Target: a GDSL esterase/lipase from rosids, possibly a single domain of it: MACETKSWLVMFLVFLVANCMQHCVHGVSQVPCLFIFGDSMSDSGNNNELPTTSKSNFRPYGIDFPLGPTGRYTNGRTEIDIITQFLGFEKFIPPFANTSGSDILKGVNYASGGSGIRNETGWHYGAAIGLGLQLANHRVIVSEIATKLGSPDLARQYLEKCLYYVNIGSNDYMGNYFLPPFYPTSTIIPLRSLHKF

Starting nanobody, numbered sequentially along the chain: QVQLQESGGGLVQPGGSLRLSCAASGSVSSDNAMGWYRQTPGNQRELVATILLETTPLYADSLKGRFTISRENAENTVYLQMNSLKPEDTAIYYCKYTNLSTRGGNEEYWGQGTQVTVSS

Folding the sequences together gives this model.
Amino acid sequence: MACETKSWLVMFLVFLVANCMQHCVHGVSQVPCLFIFGDSMSDSGNNNELPTTSKSNFRPYGIDFPLGPTGRYTNGRTEIDIITQFLGFEKFIPPFANTSGSDILKGVNYASGGSGIRNETGWHYGAAIGLGLQLANHRVIVSEIATKLGSPDLARQYLEKCLYYVNIGSNDYMGNYFLPPFYPTSTIIPLRSLHKF
Amino acid sequence: QVQLQESGGGLVQPGGSLRLSCAASGSVSSDNAMGWYRQTPGNQRELVATILLETTPLYADSLKGRFTISRENAENTVYLQMNSLKPEDTAIYYCKYTNLSTRGGNEEYWGQGTQVTVSS
């Protein structure tokens, strides 16, 4: 199942690299904005100030990243960081916890390490920003964009041009289902029910 | 500290075309919106078109593709190409520059306006 999907993603990324190199020379991204939802695979700093043991803002995380340990769960760039560069963005997409100025118009990263589709996922590490809370944070950003552009209609037009990346759910499957002492609902929640969120 | 210089207005027959120009100078940043609003007597200014972050054009829904906004970034100049002009397009057209770099309120600058008159 996932093997063939990953092969298409790699080939798609190779094609994007060629286009990104051309767009980077001209300083133009292929889409105006990118919004990111997910877990530790995508998190770029949203857990840094949370009361959680699921943190990555220390060495050896980030040892190969230009800015060092930022709260990325890797020694270098996340998959979405690489996609961001291939799309021609001048900067990586900042985490919701650390957005500023006009950066919200170019996108926001809502991903949180340990999070899942269900709100209780990841709480055995402490706090987590589940998909529902990530969507609530996005609604705040949408409202701020509408204010900044002067109308909801302009915001709608703009946001319809954006790319949305969602990579979440593995922690629900691994954390809730396989660790019952913290999430007793995993013994009574069929896998099919995970899609209801 | 942004100054806007508009040009290209005038009198045109119905069905004709005009191209408005607006050049921004002074403390111009790349995090901006530049665009055009129009105003008839007794009414409020209404959006015609704007370009966000030097790259993304947005339009008032009612224009149905008759107007095209474009930008020359090296000179901080936006253009409004107006085709198939109708008498109801008669208005004063104002260039607007908005500094988008602050999270809070925006800084807005307006041009002096240029008259467009569509009449036979």

All structures and binding effects here are model predictions, not experimental findings.

## Candidate T56->N

Problem: Binder T56, in CDR2, rests against target Y158 and K161. Which is predicted to bind more tightly, the T56->N candidate or the starting design, our first reference?

Solution: The reference. N56 touches target P32 and Y158, and the binder's P57 backbone gains a hydrogen bond to K161. The more polar amide may suit these ring side chains less well than threonine does.

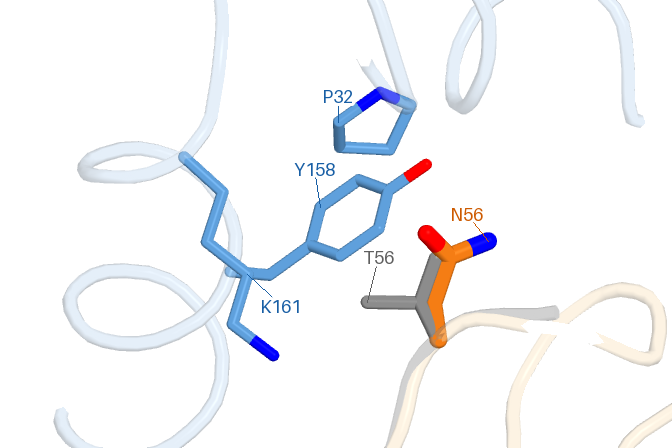
T56->N beside target P32, Y158 and K161, with the old side chain gray, the new one orange and target residues blue. The close-ups each come from a single predicted structure, whose polar contacts are dashed; the discussion ignores those that don't recur across predictions.

## Candidate G105->D

Problem: Binder G105, in CDR3, has no steady target contact. Is any binding penalty predicted from G105->D?

Solution: None; it's a bonus, and this becomes the reference. D105 makes no steady contact either. Binder L58 picks up target K161, while binder L100 loses its backbone hydrogen bond to K148. These shifts don't explain the gain.

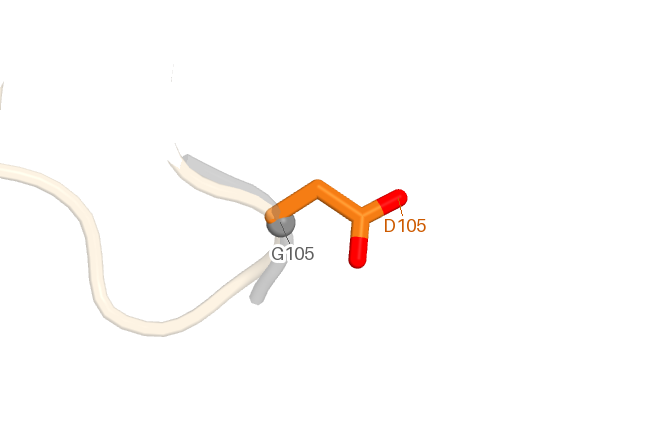
G105->D, with no target residue near enough to draw.

## Candidate V28->I/P57->K

Problem: Binder V28, in CDR1, has no lasting contact, and P57, in CDR2, grazes target Q157 and K161. Is modelled binding worse or better with V28->I/P57->K?

Solution: About the same, so the reference stays. I28 remains unengaged, K57 only brushes K161, and binder L58 loses K161. Both substituted positions seem peripheral.

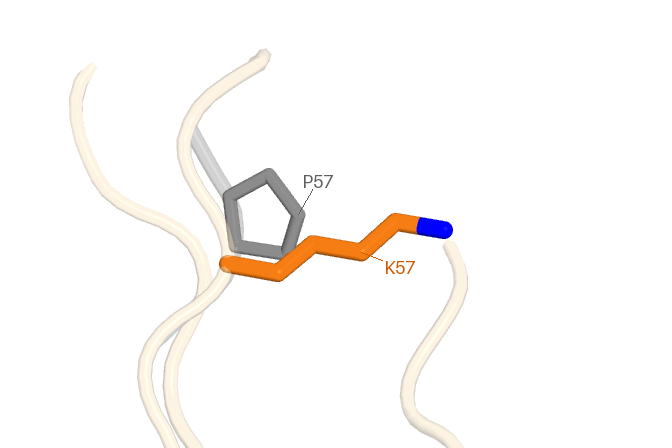
P57->K, with no target residue in drawing range.

## Candidate E54->R/T55->I

Problem: Neither E54 nor T55, in the binder's CDR2, touches the target steadily. Does E54->R/T55->I reduce predicted affinity?

Solution: Yes, sharply, and no reliable binding pose emerges. Reversing a charge near the target's lysines or disturbing the loop could be responsible, but the substitutions cannot be separated here.

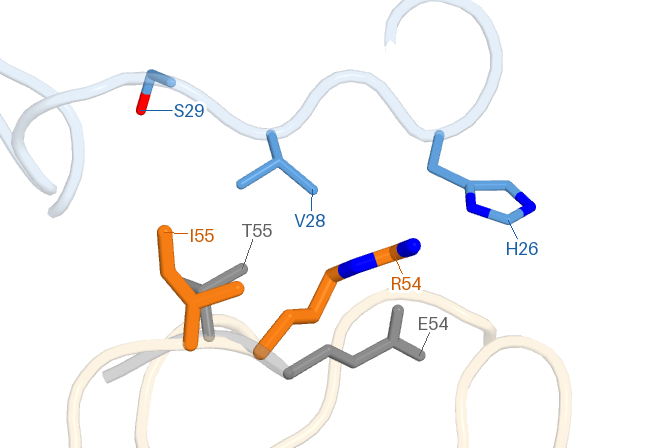
E54->R/T55->I laid onto the earlier pose, near target H26, V28 and S29.

## Candidate P57->F/L58->T

Problem: Beside the lightly engaged P57, binder L58 nestles against target L154, Q157, Y158 and K161. In the prediction, does P57->F/L58->T help or hurt?

Solution: It hurts greatly, leaving the pose uncertain. A small, polar threonine probably covers this greasy helix face poorly, though phenylalanine may share the blame.

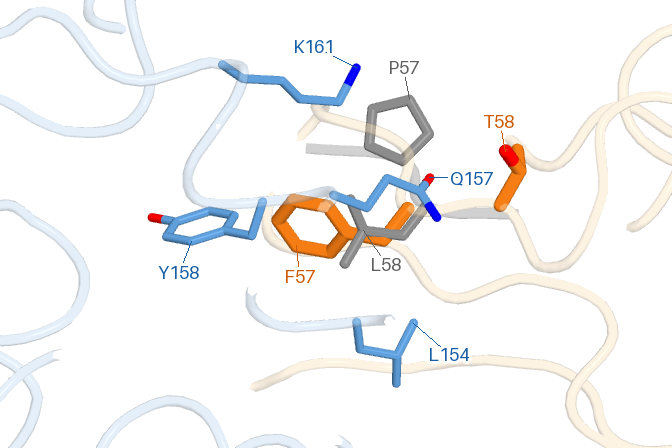
P57->F/L58->T laid onto the earlier pose, with target L154, Q157, Y158 and K161.

## Candidate P57->S/L58->G

Problem: Binder P57 skims the target helix that L58 leans on. Does P57->S/L58->G leave predicted affinity intact?

Solution: No, it drops steeply, with no dependable pose. Since position 57 tolerated lysine, losing leucine is the likelier cause in both pairs, although neither isolates it.

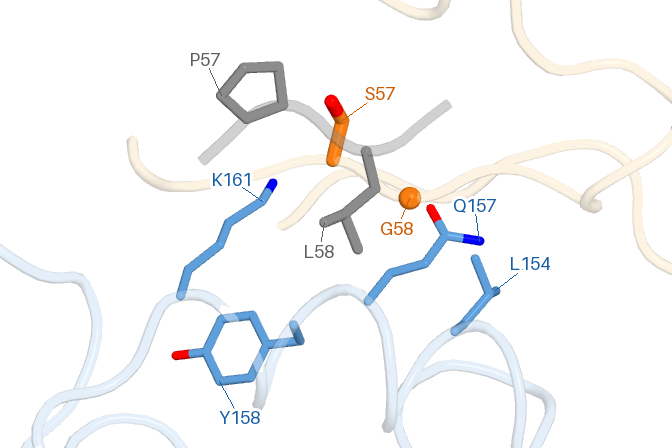
P57->S/L58->G with target L154, Q157, Y158 and K161.

## Candidate T55->I

Problem: Binder T55 has no steady partner on the target. Which is expected to bind more tightly, the reference or T55->I alone?

Solution: The reference. I55 finds no partner, and binder D31 loses its salt bridge to target K106, perhaps through a shift in the loops. The loss is milder than with E54->R/T55->I, suggesting that arginine added harm there.

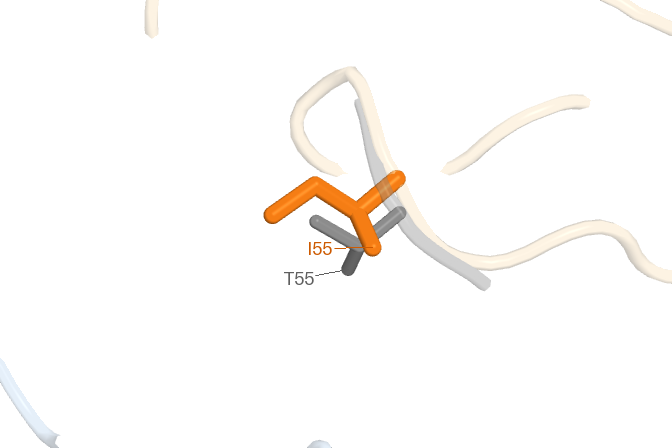
T55->I, with no target residue close enough to show.

## Candidate P57->R/Y59->L

Problem: In CDR2, binder P57 grazes target Q157 and K161, and Y59 hydrogen-bonds to Q157 through its backbone. Is there a predicted penalty from P57->R/Y59->L?

Solution: Yes, a large one, and the model cannot place the binder confidently. Leucine could make the same backbone bond, so the tyrosine ring may support the nanobody's local structure. Arginine near K161 could also contribute.

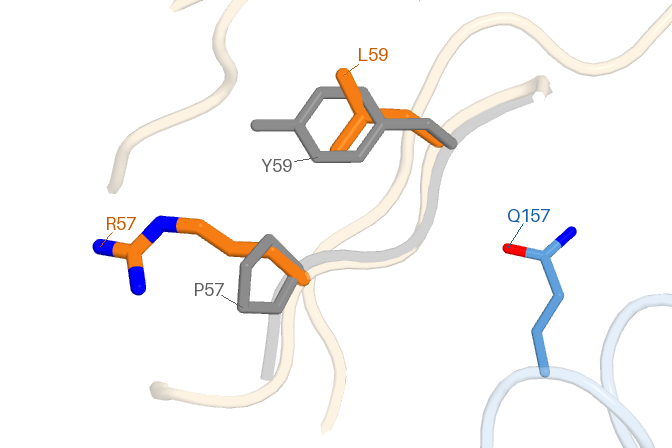
P57->R/Y59->L beside target Q157.

## Candidate D31->Q

Problem: Binder D31, in CDR1, touches and hydrogen-bonds to target S102 and forms a salt bridge with K106. Is computed binding worse or better with D31->Q?

Solution: Far worse, with no trustworthy pose. Glutamine is neutral and longer, so it cannot form the salt bridge and probably fits poorly against S102.

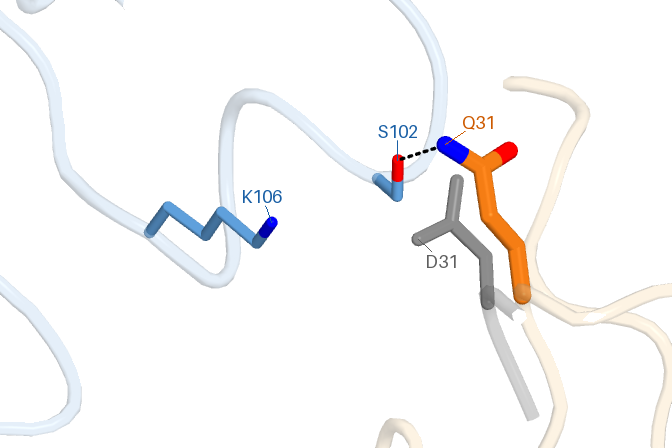
D31->Q with target S102 and K106.

## Candidate L52->I/G104->L

Problem: Binder L52, in CDR2, sits against target L149 and Y158, while G104, in CDR3, just brushes K148. Does L52->I/G104->L reduce predicted affinity?

Solution: No, affinity seems to increase, making this the new reference. I52 keeps both partners, and L104 has no steady contact. Binder L100 regains its backbone bond to K148, and binder R103 now touches target G101. A better-seated CDR3 is plausible, but neither substitution can take sole credit.

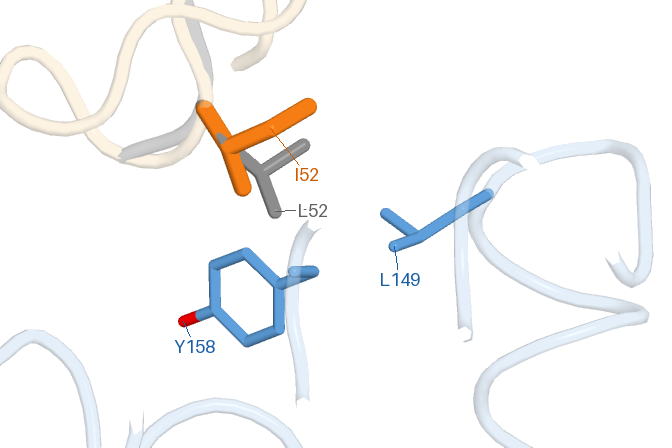
L52->I with target L149 and Y158.

## Candidate L53->G

Problem: Binder L53, in CDR2, lies against target L105 and K106. Is L53->G predicted to help or hurt?

Solution: It hurts. G53 holds no steady contact, presumably because nothing remains to cover the target's leucine and the nonpolar stem of its lysine.

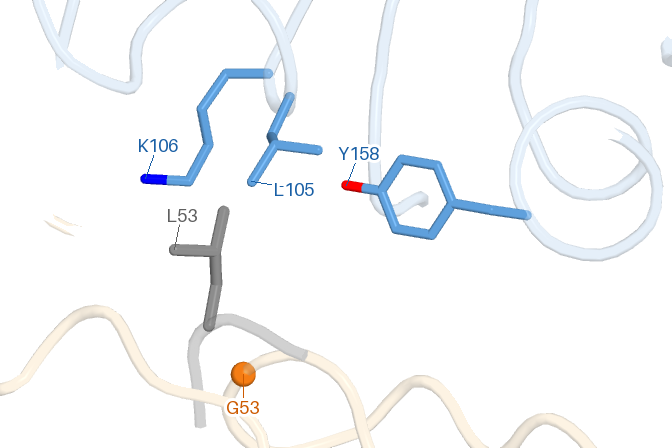
L53->G with target L105, K106 and Y158.

## Candidate T56->R/L100->R

Problem: Binder T56 now touches target P32, Y158 and K161. Binder L100, in CDR3, contacts L105 and K148, also bonding to K148 through its backbone. Does T56->R/L100->R leave modelled affinity intact?

Solution: No, it plunges, and no convincing pose remains. Each arginine would bring bulk and positive charge beside a target lysine, so either could be at fault.

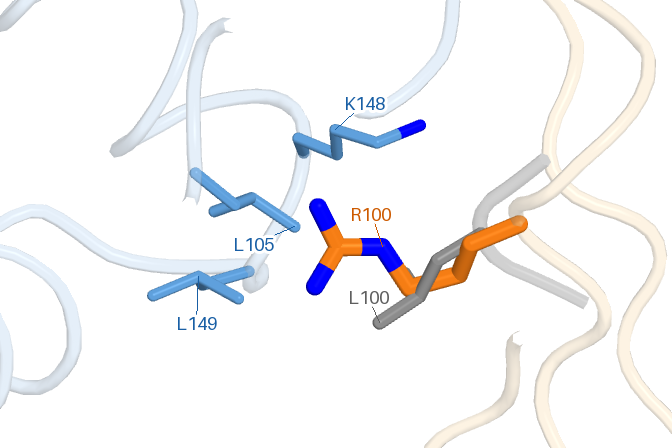
L100->R laid onto the earlier pose, with target L105, K148 and L149.

## Candidate T55->I/T56->A

Problem: Binder T55 now skims target V28, while T56 meets P32, Y158 and K161. Which is predicted to bind more tightly, T55->I/T56->A or the reference?

Solution: They look equivalent, and the reference stays. I55 settles against target V31 and P32, A56 keeps P32 and Y158, and binder R103 gains a hydrogen bond to target T99. Alanine may make room for the isoleucine that hurt earlier, though the reference has also changed since then.

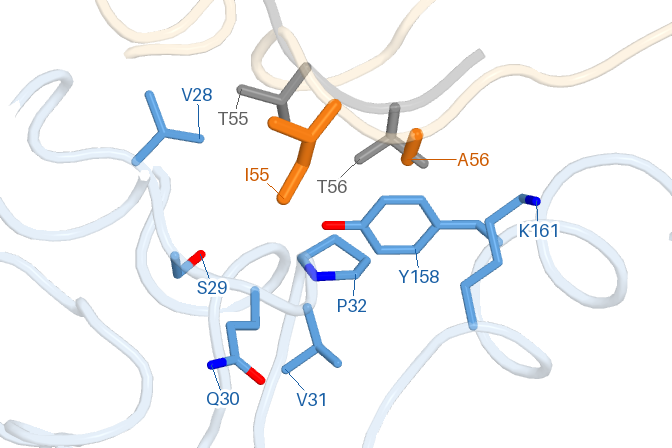
T55->I/T56->A with target V28 through P32, Y158 and K161.

## Candidate N99->D/L104->G

Problem: Binder N99 and L104, both in CDR3, lack steady target contacts. Does the model show any binding penalty from N99->D/L104->G?

Solution: None, and no bonus either, so the reference stands. D99 stays unengaged. G104 forms a backbone hydrogen bond to target K148 and binder R103 bonds to target T99, while binder L100 and S101 lose backbone bonds to target K148 and S102. Binder D61 also loses its like-charge approach to target D153. These exchanges may cancel out.

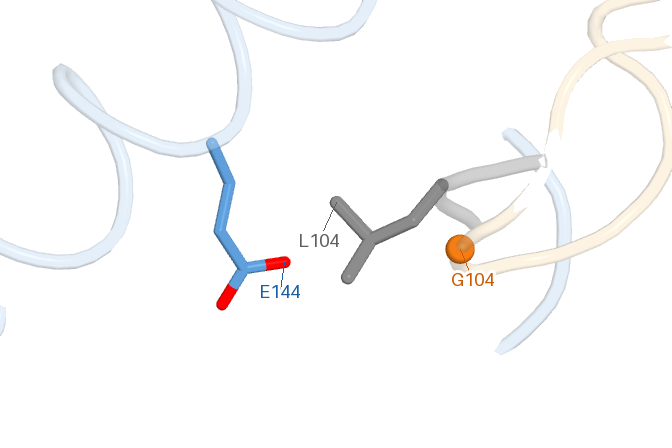
L104->G near target E144.

## Candidate N106->Q

Problem: Binder N106, in CDR3, hydrogen-bonds to target K148, including its backbone. Is predicted binding worse or better with N106->Q?

Solution: Worse. Q106 has no steady contact, binder S101 loses its backbone bond with target S102, and binder R103 leaves G101. The extra carbon probably misplaces the amide and unsettles the loop.

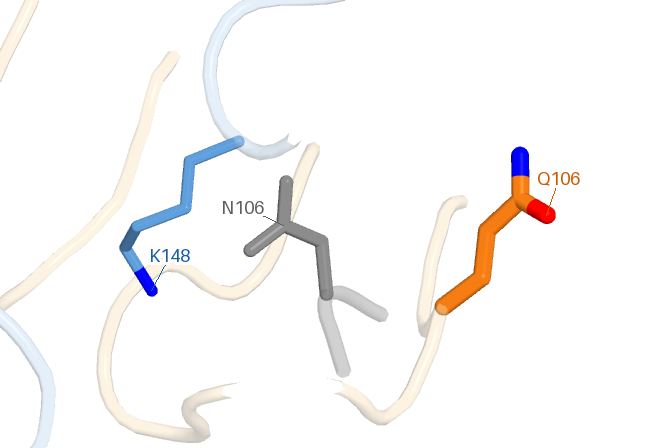
N106->Q beside target K148.

## Candidate I52->V

Problem: Binder I52 presses against target L149 and Y158. Does I52->V reduce computed affinity?

Solution: No, affinity seems steady, and the reference is kept. V52 reaches the same partners, so a slightly smaller hydrophobic side chain appears sufficient.

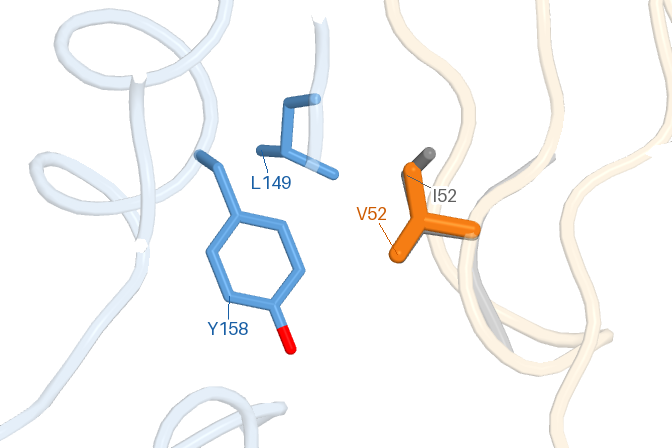
I52->V with target L149 and Y158.

## What this target wants

The best design carries L52->I/G104->L/G105->D. It is predicted to bind better than the start, with a moderately confident interface.

Final sequence: QVQLQESGGGLVQPGGSLRLSCAASGSVSSDNAMGWYRQTPGNQRELVATIILETTPLYADSLKGRFTISRENAENTVYLQMNSLKPEDTAIYYCKYTNLSTRLDNEEYWGQGTQVTVSS

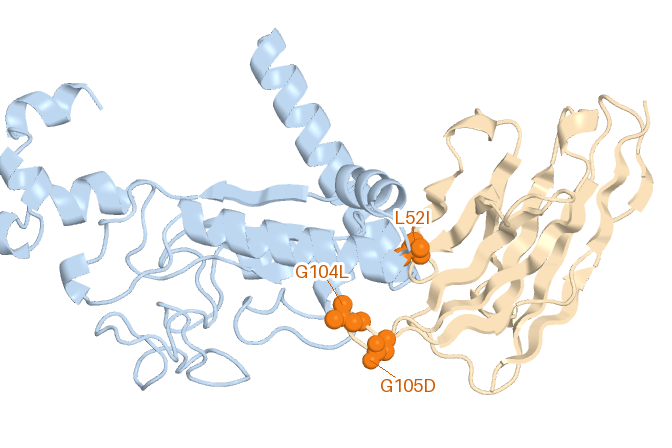
The final complex, target pale blue and binder pale orange, with side chains that differ from the start as orange spheres.

The predictions favor hydrophobic cover for the target's helices: binder isoleucine or valine at 52 against L149 and Y158, leucine at 53 against L105 and K106, and probably leucines at 58, against L154 and Y158, and 100, against L105 and K148. Position 56 seems to suit a compact residue such as threonine.

They also favor short, precisely placed polar groups: binder D31 for target S102 and K106, and binder N106 for K148. Binder R103 and D61 form salt bridges with target E144 and R156, and binder L47 touches L154, but these positions go untested. The gains involve CDR3 substitutions without steady contacts, so that loop's shape may matter too.

The predictions argue against stripping the contact leucines, swapping binder D31 or N106 for glutamine, and placing asparagine at 56. Arginine near the target's lysine-rich surface and replacement of binder Y59 also look risky, though that evidence comes only from paired substitutions.